Biochemist: The site on this target, pyridoxamine 5'-phosphate oxidase from Nocardioidaceae, is mostly strands, with nonpolar side chains lying among acids and bases. How does a helical minibinder cover the greasy parts while accommodating the charges?

The target sequence is: MVLNDIECWELLQSRPVGRIAWFGLQGVSVIPVNFEVADNAIVLRTTPYSMMARDSADRQVAFEVDLIDDEHHSGWSVLARGRCTRLHRSPDTPGPWVTGPRILGMRIEVQSISGRRILQPDKD

The starting binder is: DSLKELLDWLEENSPSARGTVIALKIMLDMLENGEDGVSDEEREEFKRSVVRFLEDEGIIPKN

Predicted complex (target, then binder):
């Protein structure tokens, strides 16, 4: 069952971990990451110096989130693709004494999103 | 394309790898549609890289 865009974004917000995939210097990579959704973008909380951050920056990436409920033989998957860029901390951070890293992670500017529900009754 | 057929089979028949396989299928579609102006040589390198990744993860057997 095909999901519309609103349903896809709602389902993304319901899970804390997804998979980012890209084709980089070491070939294809697919890794699990923590993420949040903000303003039609996917925000990854990772160090800016990780292999993933260095190798995926300014590349087209794929992002996948799913949930499979084995007890009810149901689930869903949401697929996004877009350009991955470095996420910089705003200089407007409140507080007169706060300093820290300038790069907080990665941001995927989603160019397309799709998804489906999976309903698989018992085969008996 | 034999890689697309393999990924389709894996999506249906390997539940533990399903999310990873779906992500790889999206990557393959992006490269085959030429969104980044990718050469035929780069496409073949990508396809070999996908097979190597699947082998290294134990999703398919190594040769």
């Amino acid at each position: 069952m095909v999901l519309n865009d609103i349903e896809c974004w709602e389902l993304l917000q319901s899970r804390p971990v997804g998979r980012i995939a890209w084709f980089g210097l070491q070939g294809v990579s697919v890794i699990p990451v923590n993420f949040e959704v903000a303003d039609n973008a996917i925000v990854l909380r990772t160090t800016p110096y990780s292999m993933m951050a260095r190798d995926s920056a300014d590349r087209q990436v794929a992002f996948e989130v799913d949930l499979i409920d084995d007890e009810h033989h149901s689930g869903w998957s949401v697929l996004a693709r877009g350009r991955c860029t470095r996420l910089h901390r705003s200089p407007d951070t409140p507080g007169p004494w706060v300093t820290g890293p300038r790069i907080l992670g990665m941001r995927i500017e989603v160019q397309s999103i799709s998804g489906r529900r999976i309903l698989q009754p018992d085969k008996d | 394309d034999s890689l697309k057929e393999l990924l389709d089979w894996l999506e249906e028949n390997s539940p533990s790898a399903r999310g990873t396989v779906i992500a790889l299928k999206i990557m393959l579609d992006m490269l085959e549609n030429g969104e980044d102006g990718v050469s035929d040589e780069e496409r073949e390198e990508f396809k070999r890289s996908v097979v190597r990744f699947l082998e290294d993860e134990g999703i398919i057997p190594k040769n």

Structural biologist: It starts with helix 2 across the strands and helix 3 against target Phe23, Val28 and Val30. All structures here are predicted, and every change in binding is a model's assessment of them, not a measurement.

Biochemist: The first trial is G19D. What happens?

Structural biologist: Binder Gly19, in helix 2, only grazes target Arg19, Glu64 and Asp66. The swap ranks far worse and is dropped. No reliable binding pose emerges, perhaps because it pushes a carboxylate into a tight space beside two acids.

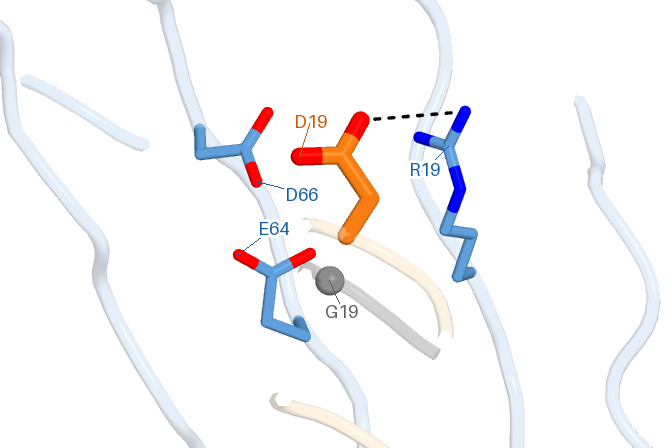
G19D near target Arg19, Glu64 and Asp66, with the old side chain gray, the new one orange and target residues blue. Only one of the repeated predictions is pictured each time, with dashes for its possible hydrogen bonds; the text goes by what most predictions agree on, which may be fewer bonds.

Biochemist: What about I26E, in the same helix?

Structural biologist: Binder Ile26 rests on target Ala62 and Leu79. Glutamate ranks better and gives the new running best. It keeps both contacts and adds a salt bridge to target Arg81, which probably outweighs binder Met30 leaving target Gln60.

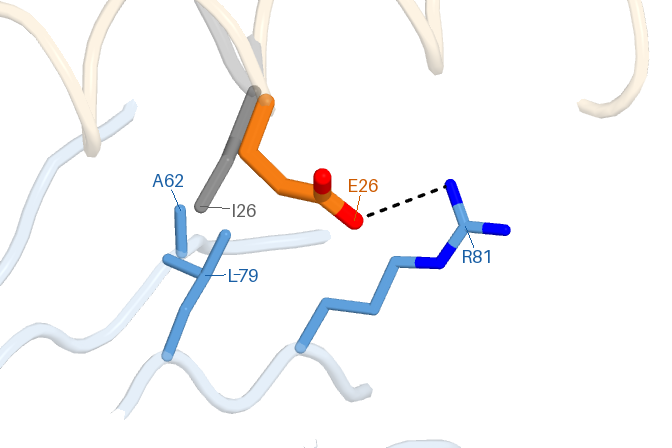
I26E with target Ala62, Leu79 and Arg81.

Biochemist: And G19H on that background?

Structural biologist: The glycine still lies just within reach of target Arg19, Glu64 and Asp66. Histidine makes a far poorer predicted binder, with no dependable placement. Since histidine is mostly neutral, bulk alone may be enough to cause trouble.

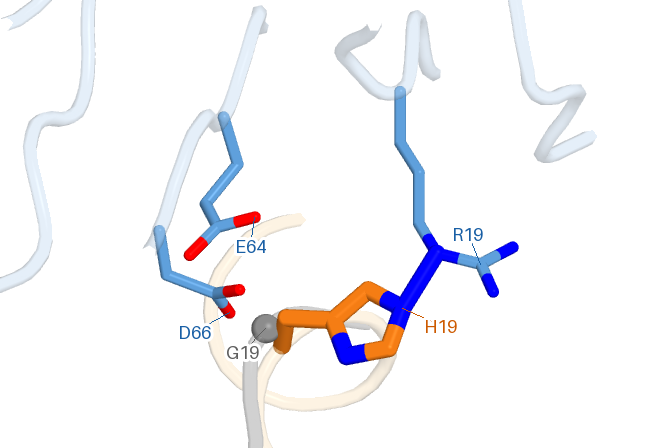
G19H with target Arg19, Glu64 and Asp66.

Biochemist: How does the neighboring swap T20E fare?

Structural biologist: Binder Thr20 hydrogen-bonds to target Arg19 and touches Val30. The variant ranks far worse, and its pose is uncertain. Glutamate could in principle pair with that arginine, but may be too long for the space.

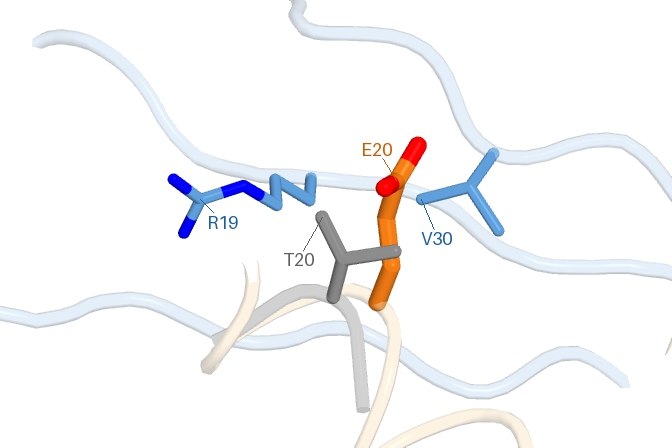
T20E laid onto the earlier design's pose, with target Arg19 and Val30.

Biochemist: What do S49W and F53Q do together in helix 3?

Structural biologist: Binder Ser49 hydrogen-bonds to the backbone of target Val28, while binder Phe53 covers target Val28 and Val30. The pair ranks far worse and cannot be placed with confidence. A lost hydrogen bond, crowding or reduced nonpolar cover could each contribute; the trial doesn't separate them.

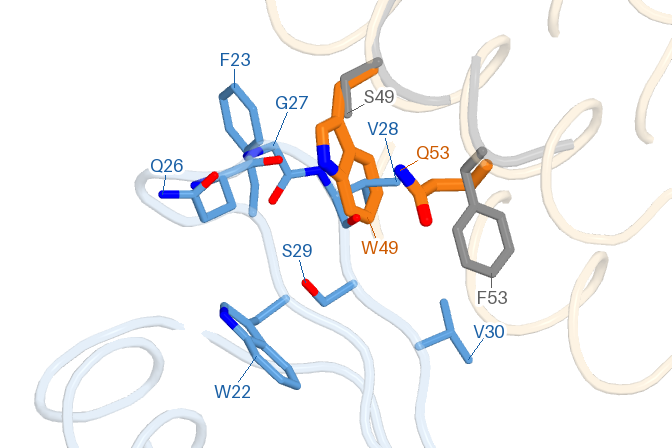
S49W and F53Q laid onto the earlier design's pose, with target residues including Phe23, Val28 and Val30.

Biochemist: Back in helix 2, what about L31W?

Structural biologist: Binder Leu31 hardly reaches target Phe23. The ranking stays about level, so leucine remains. Tryptophan does lie against that ring, as binder Ser49 now does, but the added contact brings no evident benefit.

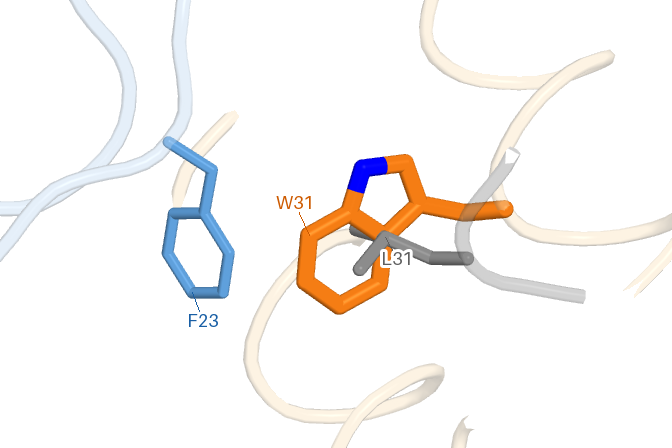
L31W beside target Phe23.

Biochemist: E45R reverses a charge in helix 3. What follows?

Structural biologist: Binder Glu45 leans on target Phe23. Arginine gives a better predicted binder and is carried forward. It touches the same ring, and binder Ser49 gains contact with target Gly27. A cation may suit an aromatic neighbor better than an acid does, though the contacts don't establish that.

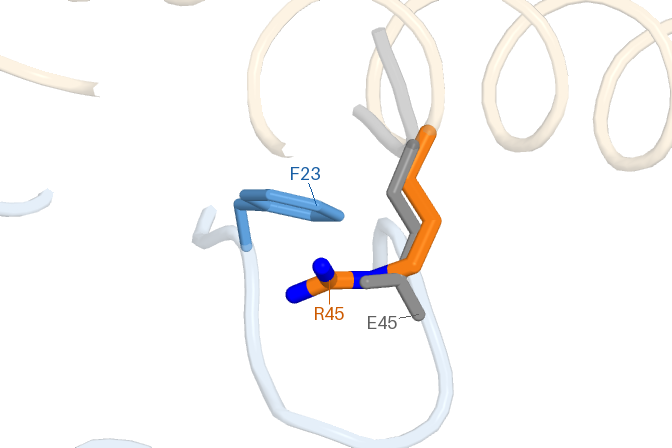
E45R beside target Phe23.

Biochemist: And I22F?

Structural biologist: Binder Ile22, in helix 2, meets target Glu64 and Leu79. Phenylalanine ranks about the same and isn't kept. It contacts target Glu64, Ser77 and Ile118, but losses elsewhere, including binder Thr20's hydrogen bond to target Arg19, may cancel any gain.

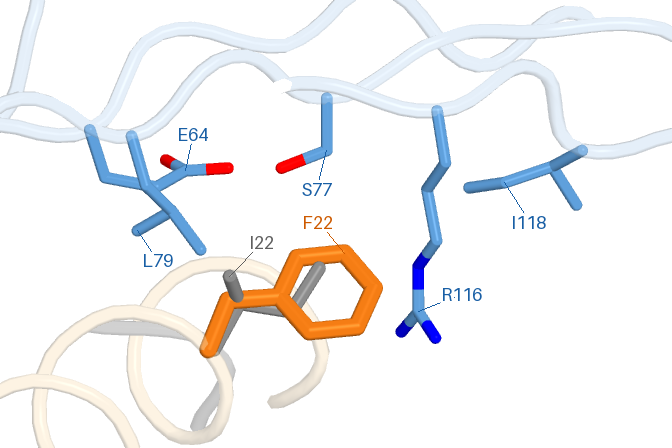
I22F with target Glu64, Ser77, Leu79, Arg116 and Ile118.

Biochemist: V50I adds one carbon. How does it compare?

Structural biologist: Binder Val50, in helix 3, sits against target Val28. Isoleucine ranks better and joins the running best. It spans target Phe23 and Val28, plausibly filling the space more fully. Nearby contacts shift too: binder Arg45 leaves target Phe23 and hydrogen-bonds to the backbone of target Leu25.

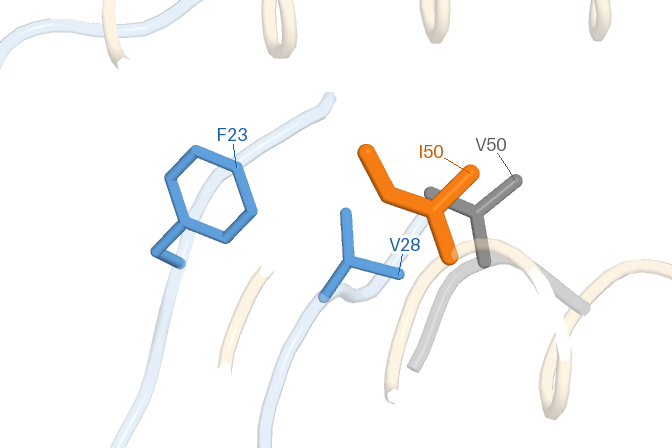
V50I with target Phe23 and Val28.

Biochemist: What happens with E26Y?

Structural biologist: Binder Glu26 lies over target Ala62 and Leu79 and pairs with Arg81. Tyrosine is a poorer predicted binder, so glutamate stays. The ring touches all three but cannot form a salt bridge, and binder Asp29 also loses its bridge to that arginine. Charge pairing seems to matter here.

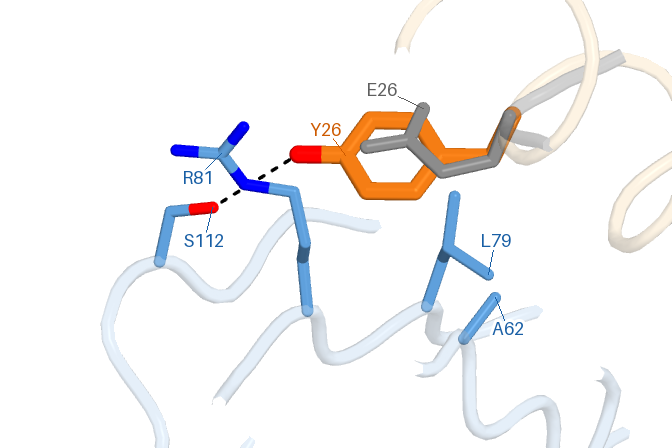
E26Y with target Ala62, Leu79, Arg81 and Ser112.

Biochemist: And G19E?

Structural biologist: Binder Gly19 skims target Arg19, Glu64 and Asp66. With glutamate the design ranks far worse and has no trustworthy pose. As with aspartate, crowding and repulsion from the target's acids are likely causes.

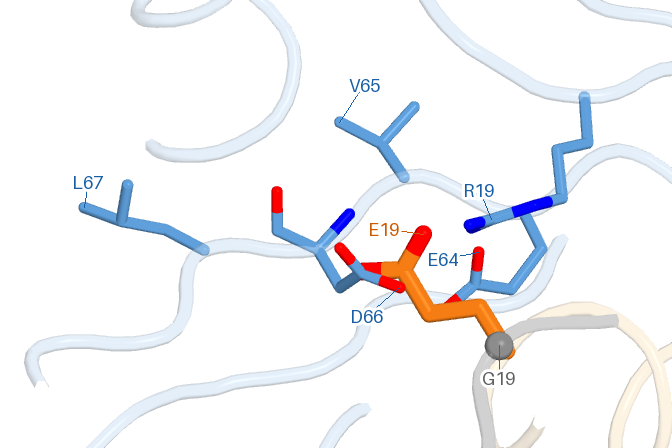
G19E laid onto the earlier design's pose, with target residues including Arg19, Glu64 and Asp66.

Biochemist: How about E26R combined with M27L?

Structural biologist: Binder Glu26 bridges to target Arg81 across Ala62 and Leu79; binder Met27 contacts target Ala21, Trp22 and Phe23. Together the swaps rank far worse. Leucine keeps methionine's partners and adds target Ala62. The new arginine hydrogen-bonds to target Ser112 but puts positive charge beside target Arg81, and binder Asp29's bridge disappears. I suspect repulsion, although leucine's effect isn't isolated.

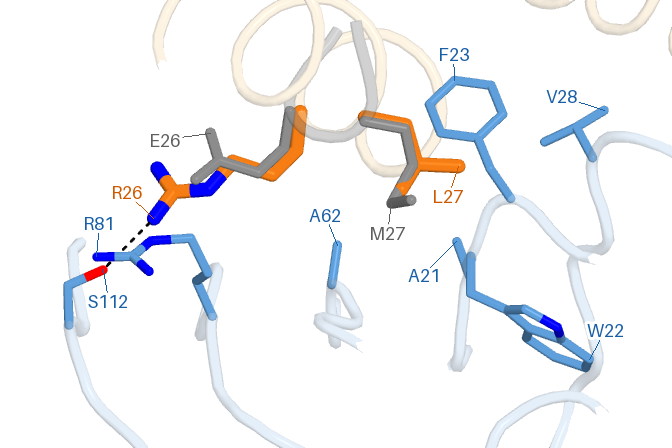
E26R and M27L with target residues including Ala21, Trp22, Phe23, Arg81 and Ser112.

Biochemist: What comes of A23V with D36F?

Structural biologist: Binder Ala23, in helix 2, brushes target Ala21, Ala62 and Glu64, while binder Asp36, in a loop, has no consistent target partner. This variant ranks better, and both swaps are carried forward. Valine settles against those three residues and target Val30; phenylalanine reaches target Phe23 and Gln60. Binder Arg18 also gains a salt bridge to target Asp70. Fuller nonpolar packing probably helps, but neither swap can take sole credit.

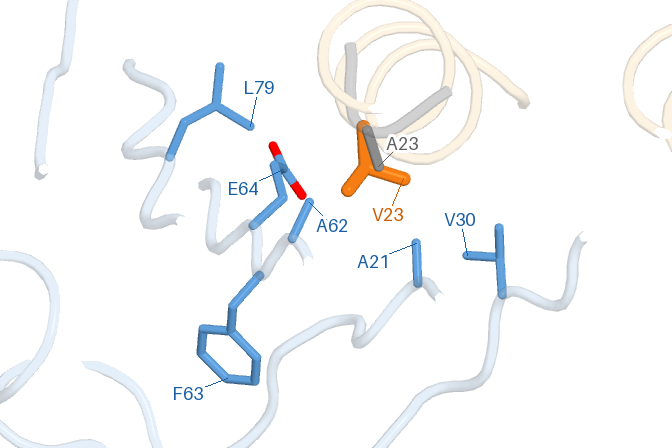
A23V with target residues including Ala21, Val30, Ala62 and Glu64.

Biochemist: In that same loop, what does E35D do?

Structural biologist: Binder Glu35 lies along target Arg81 and forms a salt bridge with it. The ranking is essentially unchanged, and glutamate stays. Aspartate gives up the packing but keeps the bridge, suggesting that length matters little here.

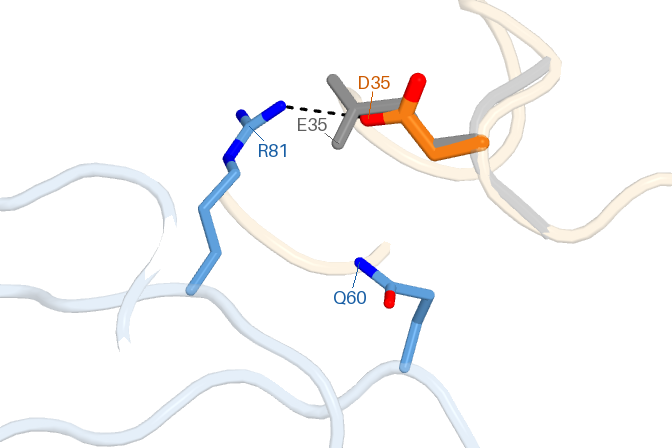
E35D with target Gln60 and Arg81.

Biochemist: And V23L?

Structural biologist: Binder Val23 touches target Ala21, Val30, Ala62 and Glu64. Leucine ranks about equally and isn't adopted. It trades target Val30 for Arg19 and Phe63, while binder Leu24 and Glu26 each lose a contact, so the extra bulk appears simply to redistribute packing.

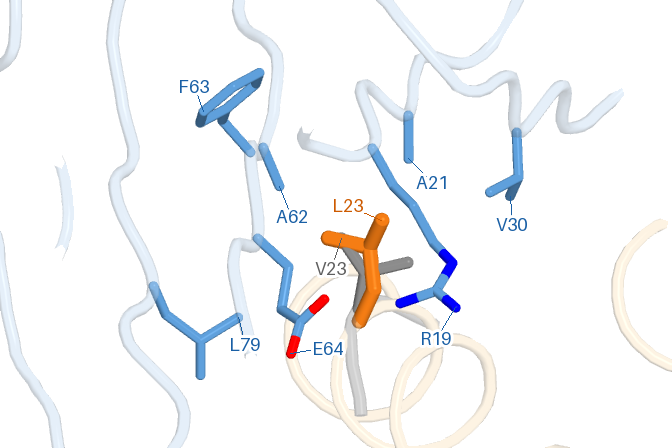
V23L with target residues including Arg19, Ala21, Val30, Ala62 and Phe63.

Biochemist: Next door, how does L24Q fare?

Structural biologist: Binder Leu24 covers target Val28 and Val30. Glutamine yields a far poorer predicted binder. It scarcely reaches either valine, and binder Arg18 and Asp29 lose their salt bridges, despite some new packing elsewhere. A polar amide is probably a poor match for this greasy patch.

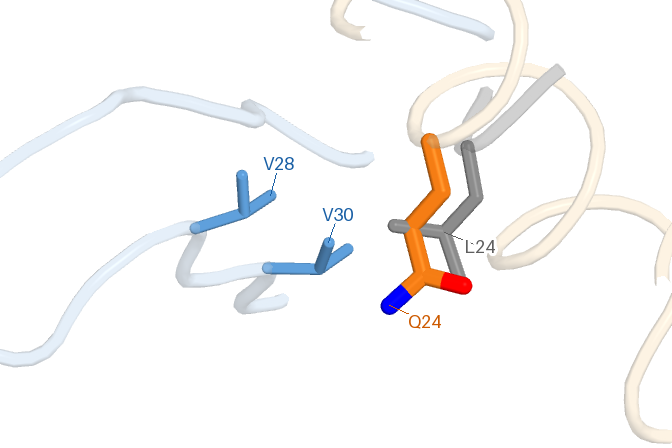
L24Q with target Val28 and Val30.

Biochemist: What about D29E?

Structural biologist: Binder Asp29, in helix 2, pairs with target Arg81. There is no appreciable change in rank, so aspartate remains. Glutamate makes the same bridge, and apparently either acid serves.

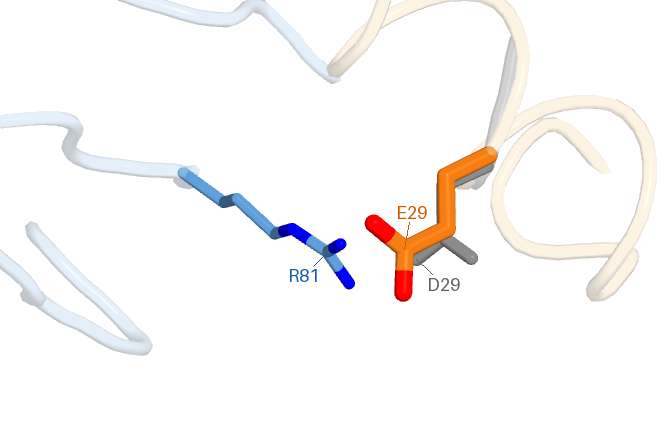
D29E beside target Arg81.

Biochemist: What do G19S and I22A do together?

Structural biologist: Binder Gly19 lightly touches target Arg19, Glu64 and Asp66, and binder Ile22 rests on target Glu64 and Leu79. The pair roughly ties with the running best, which stands. Serine contacts target Arg19 and hydrogen-bonds to Asp66, while alanine makes only glancing contact and binder Arg18 loses its bridge. Serine seems small enough to fit, at least beside alanine, though a gain and a loss could be cancelling.

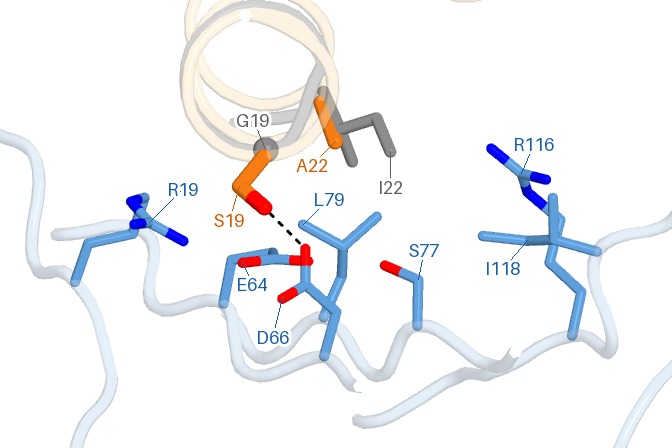
G19S and I22A with target residues including Arg19, Glu64, Asp66 and Leu79.

Biochemist: And I22W with F36L?

Structural biologist: Binder Ile22 contacts target Glu64 and Leu79; binder Phe36 contacts target Phe23 and Gln60. The result is a comparable predicted binder, and neither swap is kept. Leucine retains both of phenylalanine's partners, and tryptophan spreads over target Glu64, Asp66, Ile68, Ser77, Arg116 and Ile118. Binder Leu24 loses target Val28, but the contacts don't clearly explain why the wider coverage earns nothing.

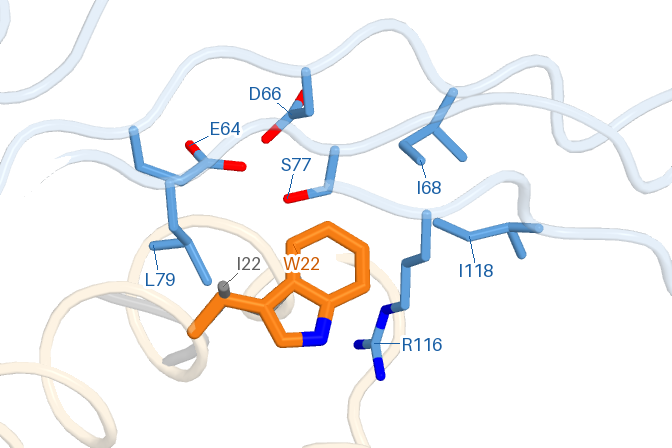
I22W with target residues including Glu64, Asp66, Ile68, Ser77, Arg116 and Ile118.

Biochemist: Which design comes out best overall?

Structural biologist: The one carrying A23V, I26E, D36F, E45R and V50I. It ranks far better than the start, and its interface is predicted with confidence.

Its sequence is: DSLKELLDWLEENSPSARGTVIVLKEMLDMLENGEFGVSDEERERFKRSIVRFLEDEGIIPKN

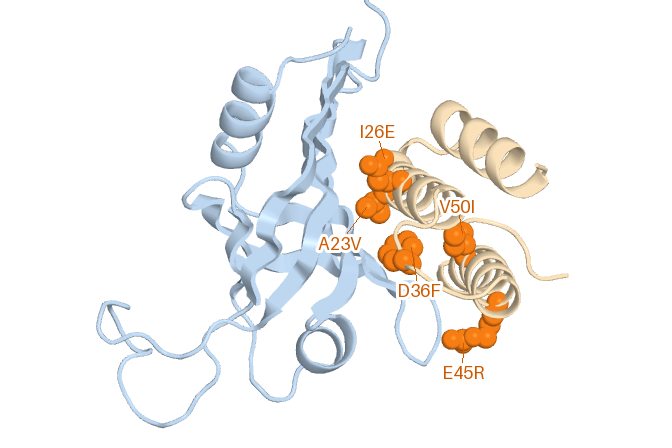
The whole final complex, with the target pale blue, the binder pale orange and side chains that differ from the start as orange spheres.

Biochemist: So what does this target want from a binder?

Structural biologist: The predictions favor a nonpolar center with acids along one edge. Binder Val23, Leu24 and Met27 cover the patch formed by target Ala21, Phe23, Val28, Val30 and Ala62. Binder Phe36, Phe46, Ile50 and Phe53 extend that cover, and the small Ser49 hydrogen-bonds to the target backbone. Around target Arg81, the favored design has acids at binder positions 26, 29 and 35: glutamate at 26, and either acid at the other two. At binder position 45, arginine is preferred to glutamate.

Biochemist: And what should a design avoid?

Structural biologist: The predictions disfavor bulk or negative charge at binder position 19, where glycine fits and serine is tolerated alongside I22A. They also go against glutamate at 20, glutamine at 24, giving up the acid at 26, and the combination of S49W and F53Q. Larger side chains at 22 and 31, or going beyond valine at 23, touch more of the target without improving predicted binding, so added contact alone is a poor guide.